How can a small protein cover a surface where greasy side chains and strand backbone are ringed by charges of both signs? That is the problem posed by this site on an archaeal nucleotide-binding protein of the UspA family, approached here with a 71-residue minibinder. Every structure and outcome below is computed rather than measured.

Target sequence: MYDKILLPTDGTKKTDKAIKEGIKLAKNSGAEIHAVFVVNTTAFESIPETGMWTQTKDILKREGDEALEEIEEKCDENKIDCETSIRYGRPHEEIIEYATENEIDLIVMGTSSKKGMDRFLLGSVAEKVLRSSETPVMIVRSSWEK

Starting binder sequence: MEMIITLDGNTLTLRYDKERNEIVVRLETKDGIEIERIPVTEKGRNVVKVVRLKPGVPVYFNPVKLAKRLN

The predicted pose of the binder on its target:
């Protein structure tokens, strides 16, 4: 039986629908929510550690804290147990590792399609997660709503 | 053991049939029940299958890995 749902968020509108659907699932099942924001450090691998690097990382962490707080509020409103975490690294690797470490039963991720695209494009993070994850992955496509 | 996902009146059930070595996928909607059986094969240990819980909500899983979790 599943009781732990992982909701990766990047703090953008493209993850909002997946978060909404994941919270619906938790309400229906009694599962707890785990929400993760990954500070992508890949872009900083070639930058010397300086004050600017630290400052940028702090800004991204603050954005992650805000995104996770919004999820916590929605969970509280729905009386759902919620755990949140900021992780650092490559997003798909950290998501998969979190799911293994915490025995996550279902990962719920959003995708986005840019306006004007009629293709079903998974984001690179979601595609990498679903190919490598031992945990089932539910995708919520934002282009489904008008 | 089963995995049961319910969303917006649709229910997706995933279970492992040990005797047939298959993942049994059952989708209940207002329009009825659909059942699919997916063989668990070593040749497919890296293959990802997709089933749709409802329009716009696919669920991806690896049958070999899922069978181990549900066994």
């Amino acid at each position: 039986m599943y009781d732990k749902i992982l909701l990766p968020t990047d703090g953008t509108k493209k993850t909002d629908k997946a978060i909404k659907e994941g919270i619906k699932l938790a309400k229906n099942s009694g599962a707890e929510i785990h929400a993760v924001f990954v500070v992508n450090t890949t872009a900083f691998e070639s930058i010397p550690e300086t004050g600017m690097w630290t400052q940028t990382k702090d800004i991204l962490k603050r954005e992650g804290d805000e995104a996770l707080e919004e999820i916590e509020e929605k969970c509280d409103e729905n009386k759902i147990d919620c755990e949140t975490s900021i992780r650092y690294g490559r997003p798909h690797e950290e998501i998969i590792e979190y799911a293994t470490e915490n025995e996550i039963d279902l990962i719920v991720m959003g995708t986005s399609s840019k306006k004007g695209m009629d293709r079903f494009l998974l984001g690179s993070v979601a595609e990498k997660v679903l190919r490598s994850s031992e945990t089932p992955v539910m995708i919520v496509r934002s282009s489904w709503e008008k | 053991m089963e995995m049961i996902i319910t969303l917006d009146g649709n229910t997706l059930t995933l279970r492992y049939d040990k005797e047939r070595n298959e993942i049994v996928v059952r989708l209940e909607t207002k329009d009825g029940i659909e059942i699919e059986r997916i063989p668990v094969t070593e040749k497919g240990r890296n293959v990802v299958k997709v089933v749709r819980l409802k329009p716009g909500v696919p669920v991806y899983f690896n049958p070999v890995k899922l069978a181990k979790r549900l066994n």

At the start, the binder's first strand lies against target Tyr2 and Leu25, its sixth strand pairs with the backbone of target Val137 and Ile139, and its helix reaches target Asp105. Each trial modifies the best design so far and is judged against it.

Problem: Does E2V+D8Q make this a better binder?

Solution: No, it is predicted to be a far worse one. Binder Glu2 only grazes target Met1, while Asp8, also in a loop, forms a salt bridge with target Lys24 near the like-charged Glu21. Neutral glutamine would remove both attraction and repulsion, but the variant has no reliable bound model to show which change matters. The starting design stays.

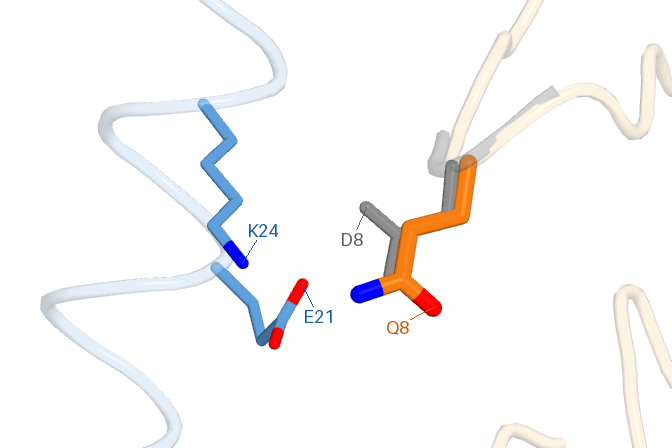
D8Q beside target Glu21 and Lys24, with the old side chain in gray, the new one in orange and target residues in blue. Here and below, any dashes link polar atoms that lie close in one sampled model; the discussion ignores those that don't recur across predictions.

Problem: Is the effect of V48K+L66V on affinity positive, negative, or null?

Solution: Strongly negative, by prediction. Binder Val48, in a loop, brushes target Leu130 and Arg131, and Leu66, in the binder's helix, brushes target Pro136. The variant cannot be placed with confidence and is dropped. Lysine may be unwelcome beside a leucine and an arginine, and valine generally suits helices less well than leucine.

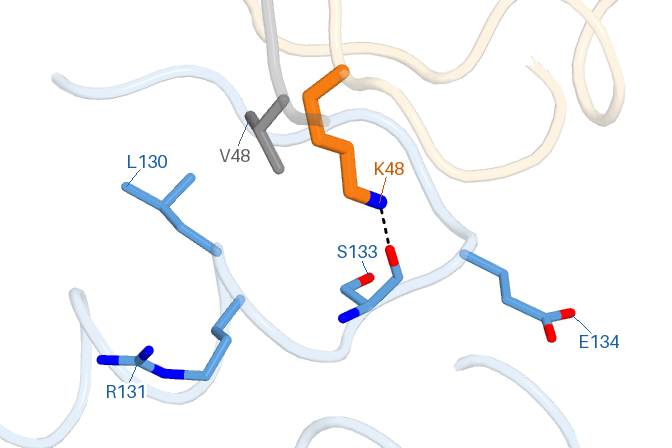
V48K with target Leu130, Arg131, Ser133 and Glu134.

Problem: Does I4Y+R69K compromise recognition of the target?

Solution: Yes, predicted recognition is compromised. Lysine keeps binder Arg69's hydrogen bond to the backbone of target Ile104 but loses the salt bridge to Asp105, perhaps because it lacks arginine's broad, forked tip. On the binder's first strand, Tyr4 is as peripheral as Ile4 was. Elsewhere, binder Thr6 loses its backbone hydrogen bond to target Asn28, while binder Leu66 gains packing against target Pro136. Neither substitution is kept.

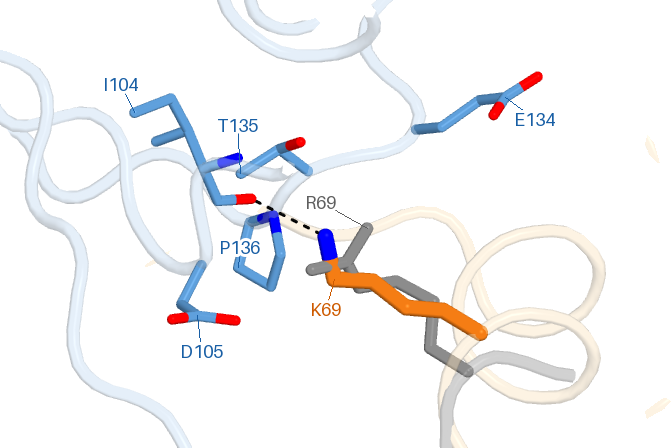
R69K with target Ile104, Asp105 and Glu134 through Pro136.

Problem: After N46H+Y60F, how well does this binder bind?

Solution: Less well than before, the prediction says. Binder loop position 46 makes no lasting contact with either side chain. On the sixth strand, Phe60 lacks tyrosine's hydroxyl but still rests against target Leu130 and Ile139 and pairs with the backbone of Val137. The contacts do not explain the decline, and the starting design stands.

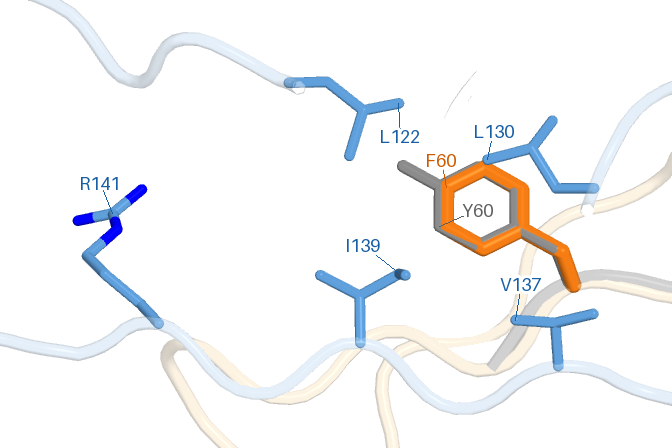
Y60F among target Leu122, Leu130, Val137, Ile139 and Arg141.

Problem: Does the Y60A+K65E variant still hold onto the target as well as before?

Solution: No, its predicted hold is far weaker. Alanine removes the ring that covers target Leu130 and Ile139. In the binder's helix, Lys65 lies against target Glu134, so glutamate would bring two negative charges together. Either could explain why no convincing complex emerges, and both are discarded.

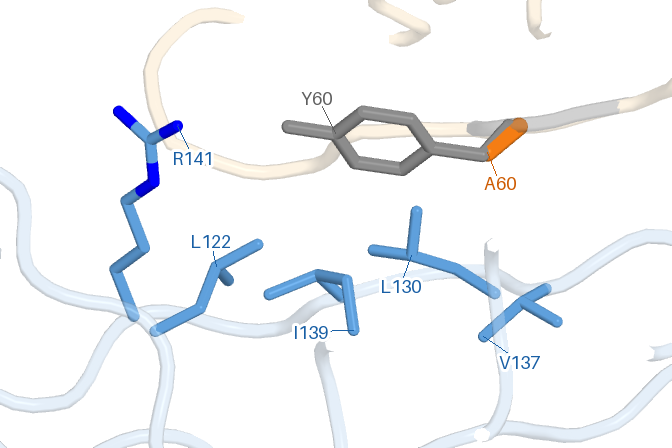
Y60A laid onto the earlier design's pose, near target Leu130, Val137 and Ile139.

Problem: Does G56S+L66Q make for a better binder?

Solution: No, the prediction is for a much worse one. Binder Gly56 sits in a loop and forms a backbone hydrogen bond with target Arg141. Glycine allows backbone shapes that serine resists, which may matter here, though glutamine also makes the binder's light helix contact with target Pro136 polar. With no dependable pose, the cause stays open, and the pair is set aside.

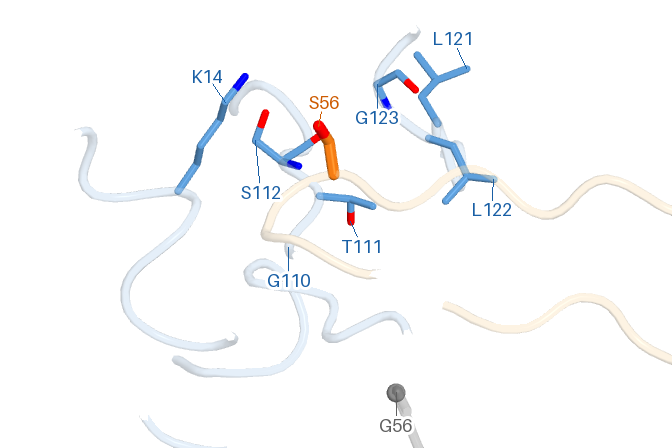
G56S laid onto the earlier design's pose, with target Lys14, Gly110 through Ser112 and Leu121 through Gly123.

Problem: Is the effect of E2A+I5L on affinity positive, negative, or null?

Solution: Positive, as computed. Binder Ala2 gives up glutamate's faint contact with target Met1. On the first strand, Ile5 packs against target Tyr2, Leu25 and Leu106, whereas its replacement keeps only Tyr2. Binder Met3 also loses target Leu106, so the contacts offer no explanation for the gain. Both substitutions are carried forward in the new best design so far.

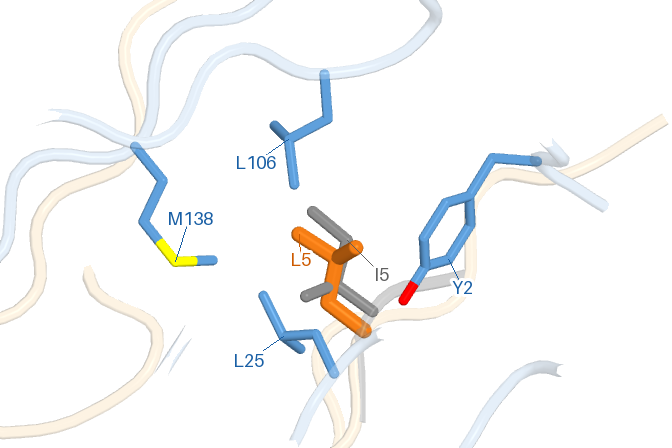
I5L with target Tyr2, Leu25, Leu106 and Met138.

Problem: Does I4G+L7R compromise recognition of the target?

Solution: Yes, severely, according to the prediction. Binder Leu7, on the first strand, now nestles against Glu21, Lys24 and Leu25 of a target helix, while binder Ile4 skims target Tyr2. Arginine would put a positive charge near that lysine, and glycine may loosen the strand. No trustworthy pose is found, and the variant is dropped.

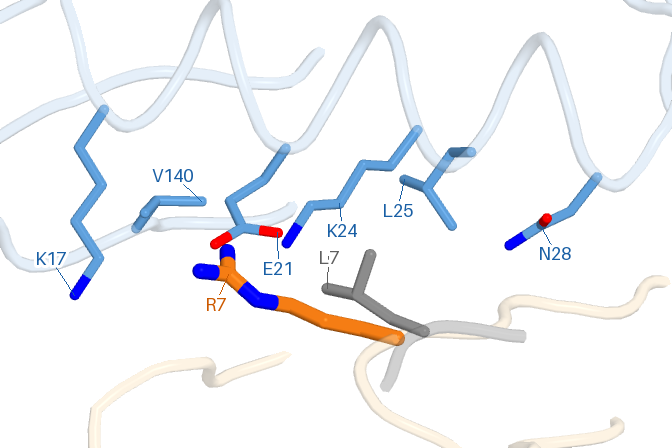
L7R laid onto the earlier design's pose, near target Glu21, Lys24, Leu25 and Asn28.

Problem: After V59F+F61L, how well does this binder bind?

Solution: It is expected to bind far less well. On the binder's sixth strand, Val59 meets target Met138 and Phe61 meets target Pro136. One side chain grows while the other loses its ring, which may spoil a close fit, but the variant's placement is too uncertain to tell. Neither change is kept.

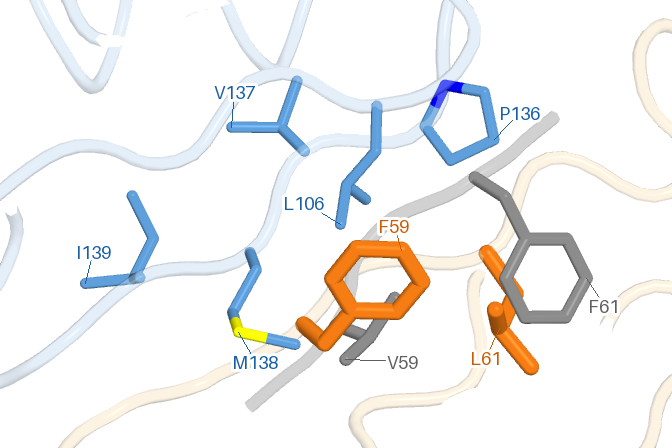
V59F+F61L laid onto the earlier design's pose, with target Leu106 and Pro136 through Ile139.

Problem: Does the A2E+R69I variant hold onto the target as well as before?

Solution: No, it is modelled as holding on far less well. In the best design so far, binder Arg69 bridges to target Asp105 and hydrogen-bonds to target Thr135 and the backbones of Ile104 and Glu134. An isoleucine side chain can do none of this, and no clear pose remains. A2E merely restores the starting residue where alanine makes no steady contact, so R69I is the likelier cause. The pair is rejected.

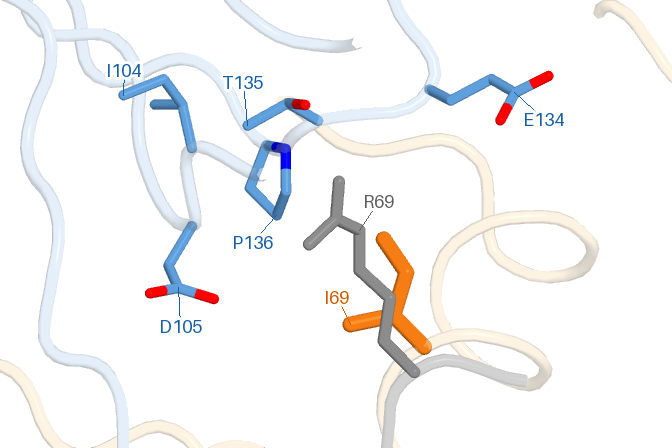
R69I with target Ile104, Asp105, Glu134 and Thr135.

Problem: Does T6N+L7Y make this a better binder?

Solution: No, it is computed to be far worse. Binder Tyr7 hydrogen-bonds to target Glu21 and packs against Glu21, Leu25 and Met138, but gives up leucine's contact with target Lys24. Binder Asn6 only brushes the target, without the backbone hydrogen bond that threonine made to target Asn28. Binder Met3 regains target Leu106, yet the added contacts apparently do not compensate, and the variant is left behind.

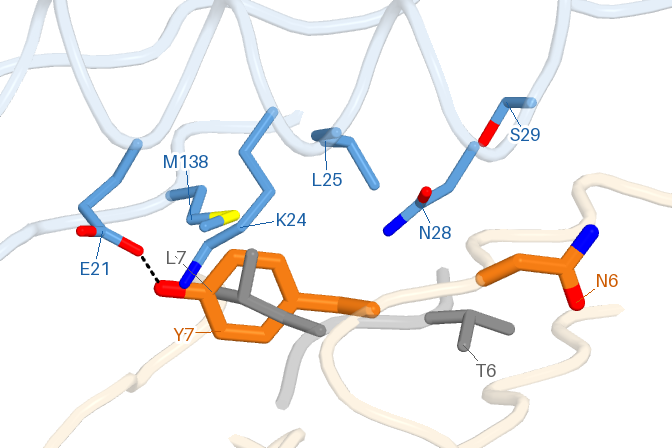
T6N+L7Y with target Glu21, Lys24, Leu25, Asn28, Ser29 and Met138.

Problem: Is the effect of L5F+G56P on affinity positive, negative, or null?

Solution: The predicted effect is sharply negative. Phenylalanine may be too bulky where binder Leu5 meets target Tyr2. Proline stiffens the backbone and removes its amide hydrogen just where binder Gly56 pairs with target Arg141. The variant finds no credible pose and is discarded. Serine fared similarly at position 56, hinting that glycine matters, although neither replacement was tried alone.

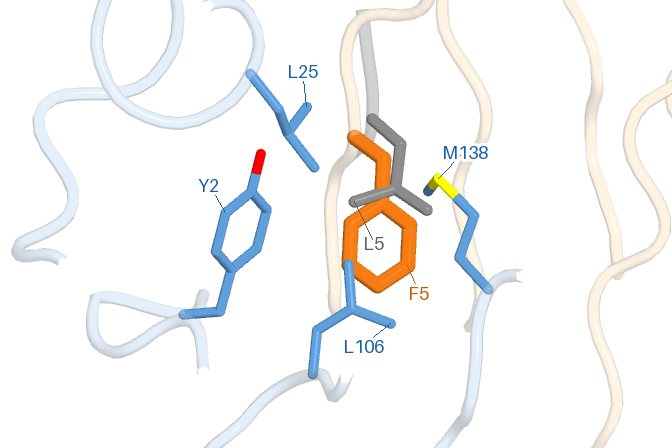
L5F with target Tyr2, Leu25, Leu106 and Met138.

Problem: Does L7F+F61V compromise recognition of the target?

Solution: Yes, modelled recognition suffers badly. Despite its size, binder Phe7 only grazes target Leu25, losing leucine's packing along the helix, and binder Thr6 loses its bond to target Asn28. Binder Val61 still meets target Pro136. Binder Asn62 and Lys65 gain contacts across target Arg131 to Ser133, and binder Asp8 escapes target Glu21, but the first strand's losses may outweigh these gains. The pair is not kept.

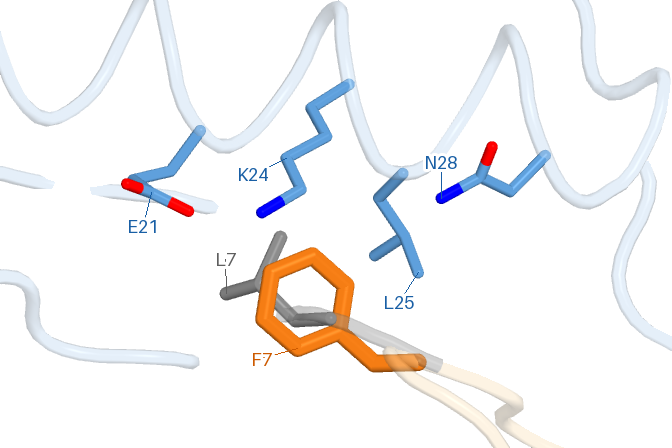
L7F with target Glu21, Lys24, Leu25 and Asn28.

Problem: After L7I+V57D, how well does this binder bind?

Solution: Far less well, by prediction. Binder Ile7 keeps target Leu25 and gains Met138 but loses Glu21 and Lys24. On the sixth strand, Asp57 retains valine's contact with target Met138 and adds Val140, yet it brings a negative charge to these nonpolar residues and close to target Glu21, which is probably costly. The pose shifts, and although binder Lys65 gains target Ser132 and Ser133, binder Thr6 loses its bond to target Asn28 and binder Pro58 its packing against target Ile139. Both changes are dropped.

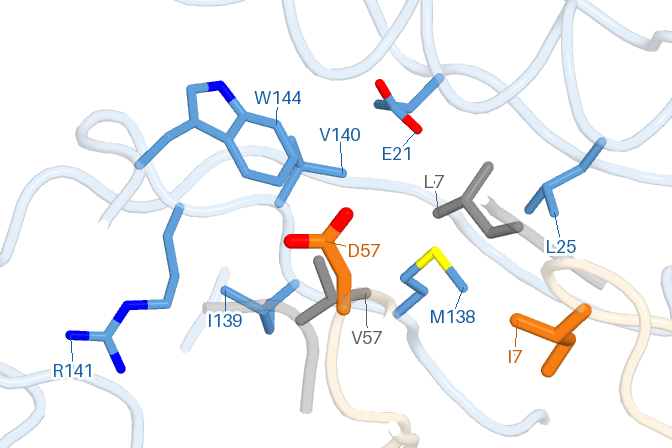
L7I+V57D with target Glu21, Leu25, Met138 and Val140.

Problem: Does the I4L+R69I variant still hold onto the target as well as before?

Solution: No, a much weaker hold is predicted. I4L is a mild swap at a binder position that hardly reaches target Tyr2, while R69I again removes the polar network around target Asp105. The variant cannot be reliably placed and is rejected. Two such results with different partners point toward the loss of arginine, without isolating it.

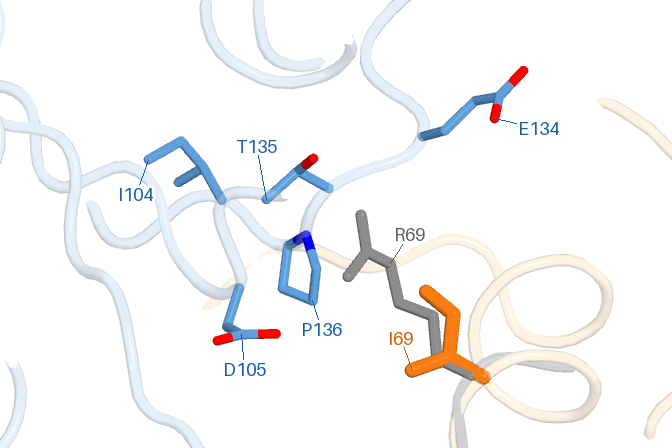
R69I laid onto the earlier design's pose, with target Ile104, Asp105, Glu134 and Thr135.

Problem: Does V48I+P58E make this a better binder?

Solution: Yes, it is predicted to be a far better one. With one more carbon, binder Ile48 packs against target Leu130 and Arg131, which valine only brushed. On the sixth strand, Glu58 keeps proline's backbone hydrogen bond with target Ile139 and trades packing there for a salt bridge to target Arg141. Binder Leu5 also gains target Leu25, and binder Lys54 forms a salt bridge with target Glu21, albeit near the like-charged Lys24. Closer packing and charge pairing may both contribute, and the two substitutions are kept together.

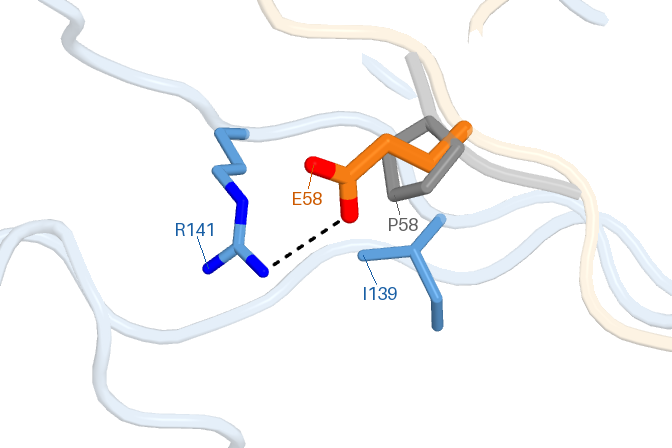
P58E with target Ile139 and Arg141.

The best design overall carries E2A+I5L+V48I+P58E. It is predicted to be far better than the start, with a confidently modelled interface in which binder Ala2 also pairs with the backbone of target Met1.

Final binder sequence: MAMILTLDGNTLTLRYDKERNEIVVRLETKDGIEIERIPVTEKGRNVIKVVRLKPGVEVYFNPVKLAKRLN

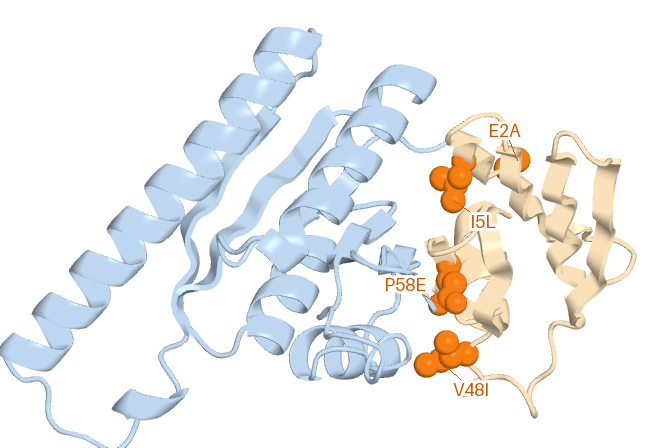
The whole final complex, with the target in pale blue, the binder in pale orange and side chains that differ from the start as orange spheres.

What does this target want from a binder? Since every substitution came with a partner, the lessons for single positions are inferences. The predictions favor backbone pairing from binder positions 56, 58 and 60 to target Arg141, Ile139 and Val137, with glycine at 56. Along that stretch they favor compact valines at 57 and 59 over target Met138, tyrosine at 60 over target Leu130 and Ile139, and phenylalanine at 61 over target Pro136, with isoleucine at 48 adding nonpolar cover. On the first strand, Met3, Leu5 and Leu7 supply the packing, and Thr6 a backbone hydrogen bond.

Around the rim, the predictions favor opposite charges: binder Arg69 with target Asp105, binder Glu58 with target Arg141, binder Asp8 with target Lys24, and binder Lys54 with target Glu21. They disfavor variants that replace the binder's Leu7, Gly56 or Arg69, shrink its aromatic residues at 60 and 61, put bulky rings at 5 or 59, or introduce a charge at 48, 57 or 65 that matches a target neighbor's.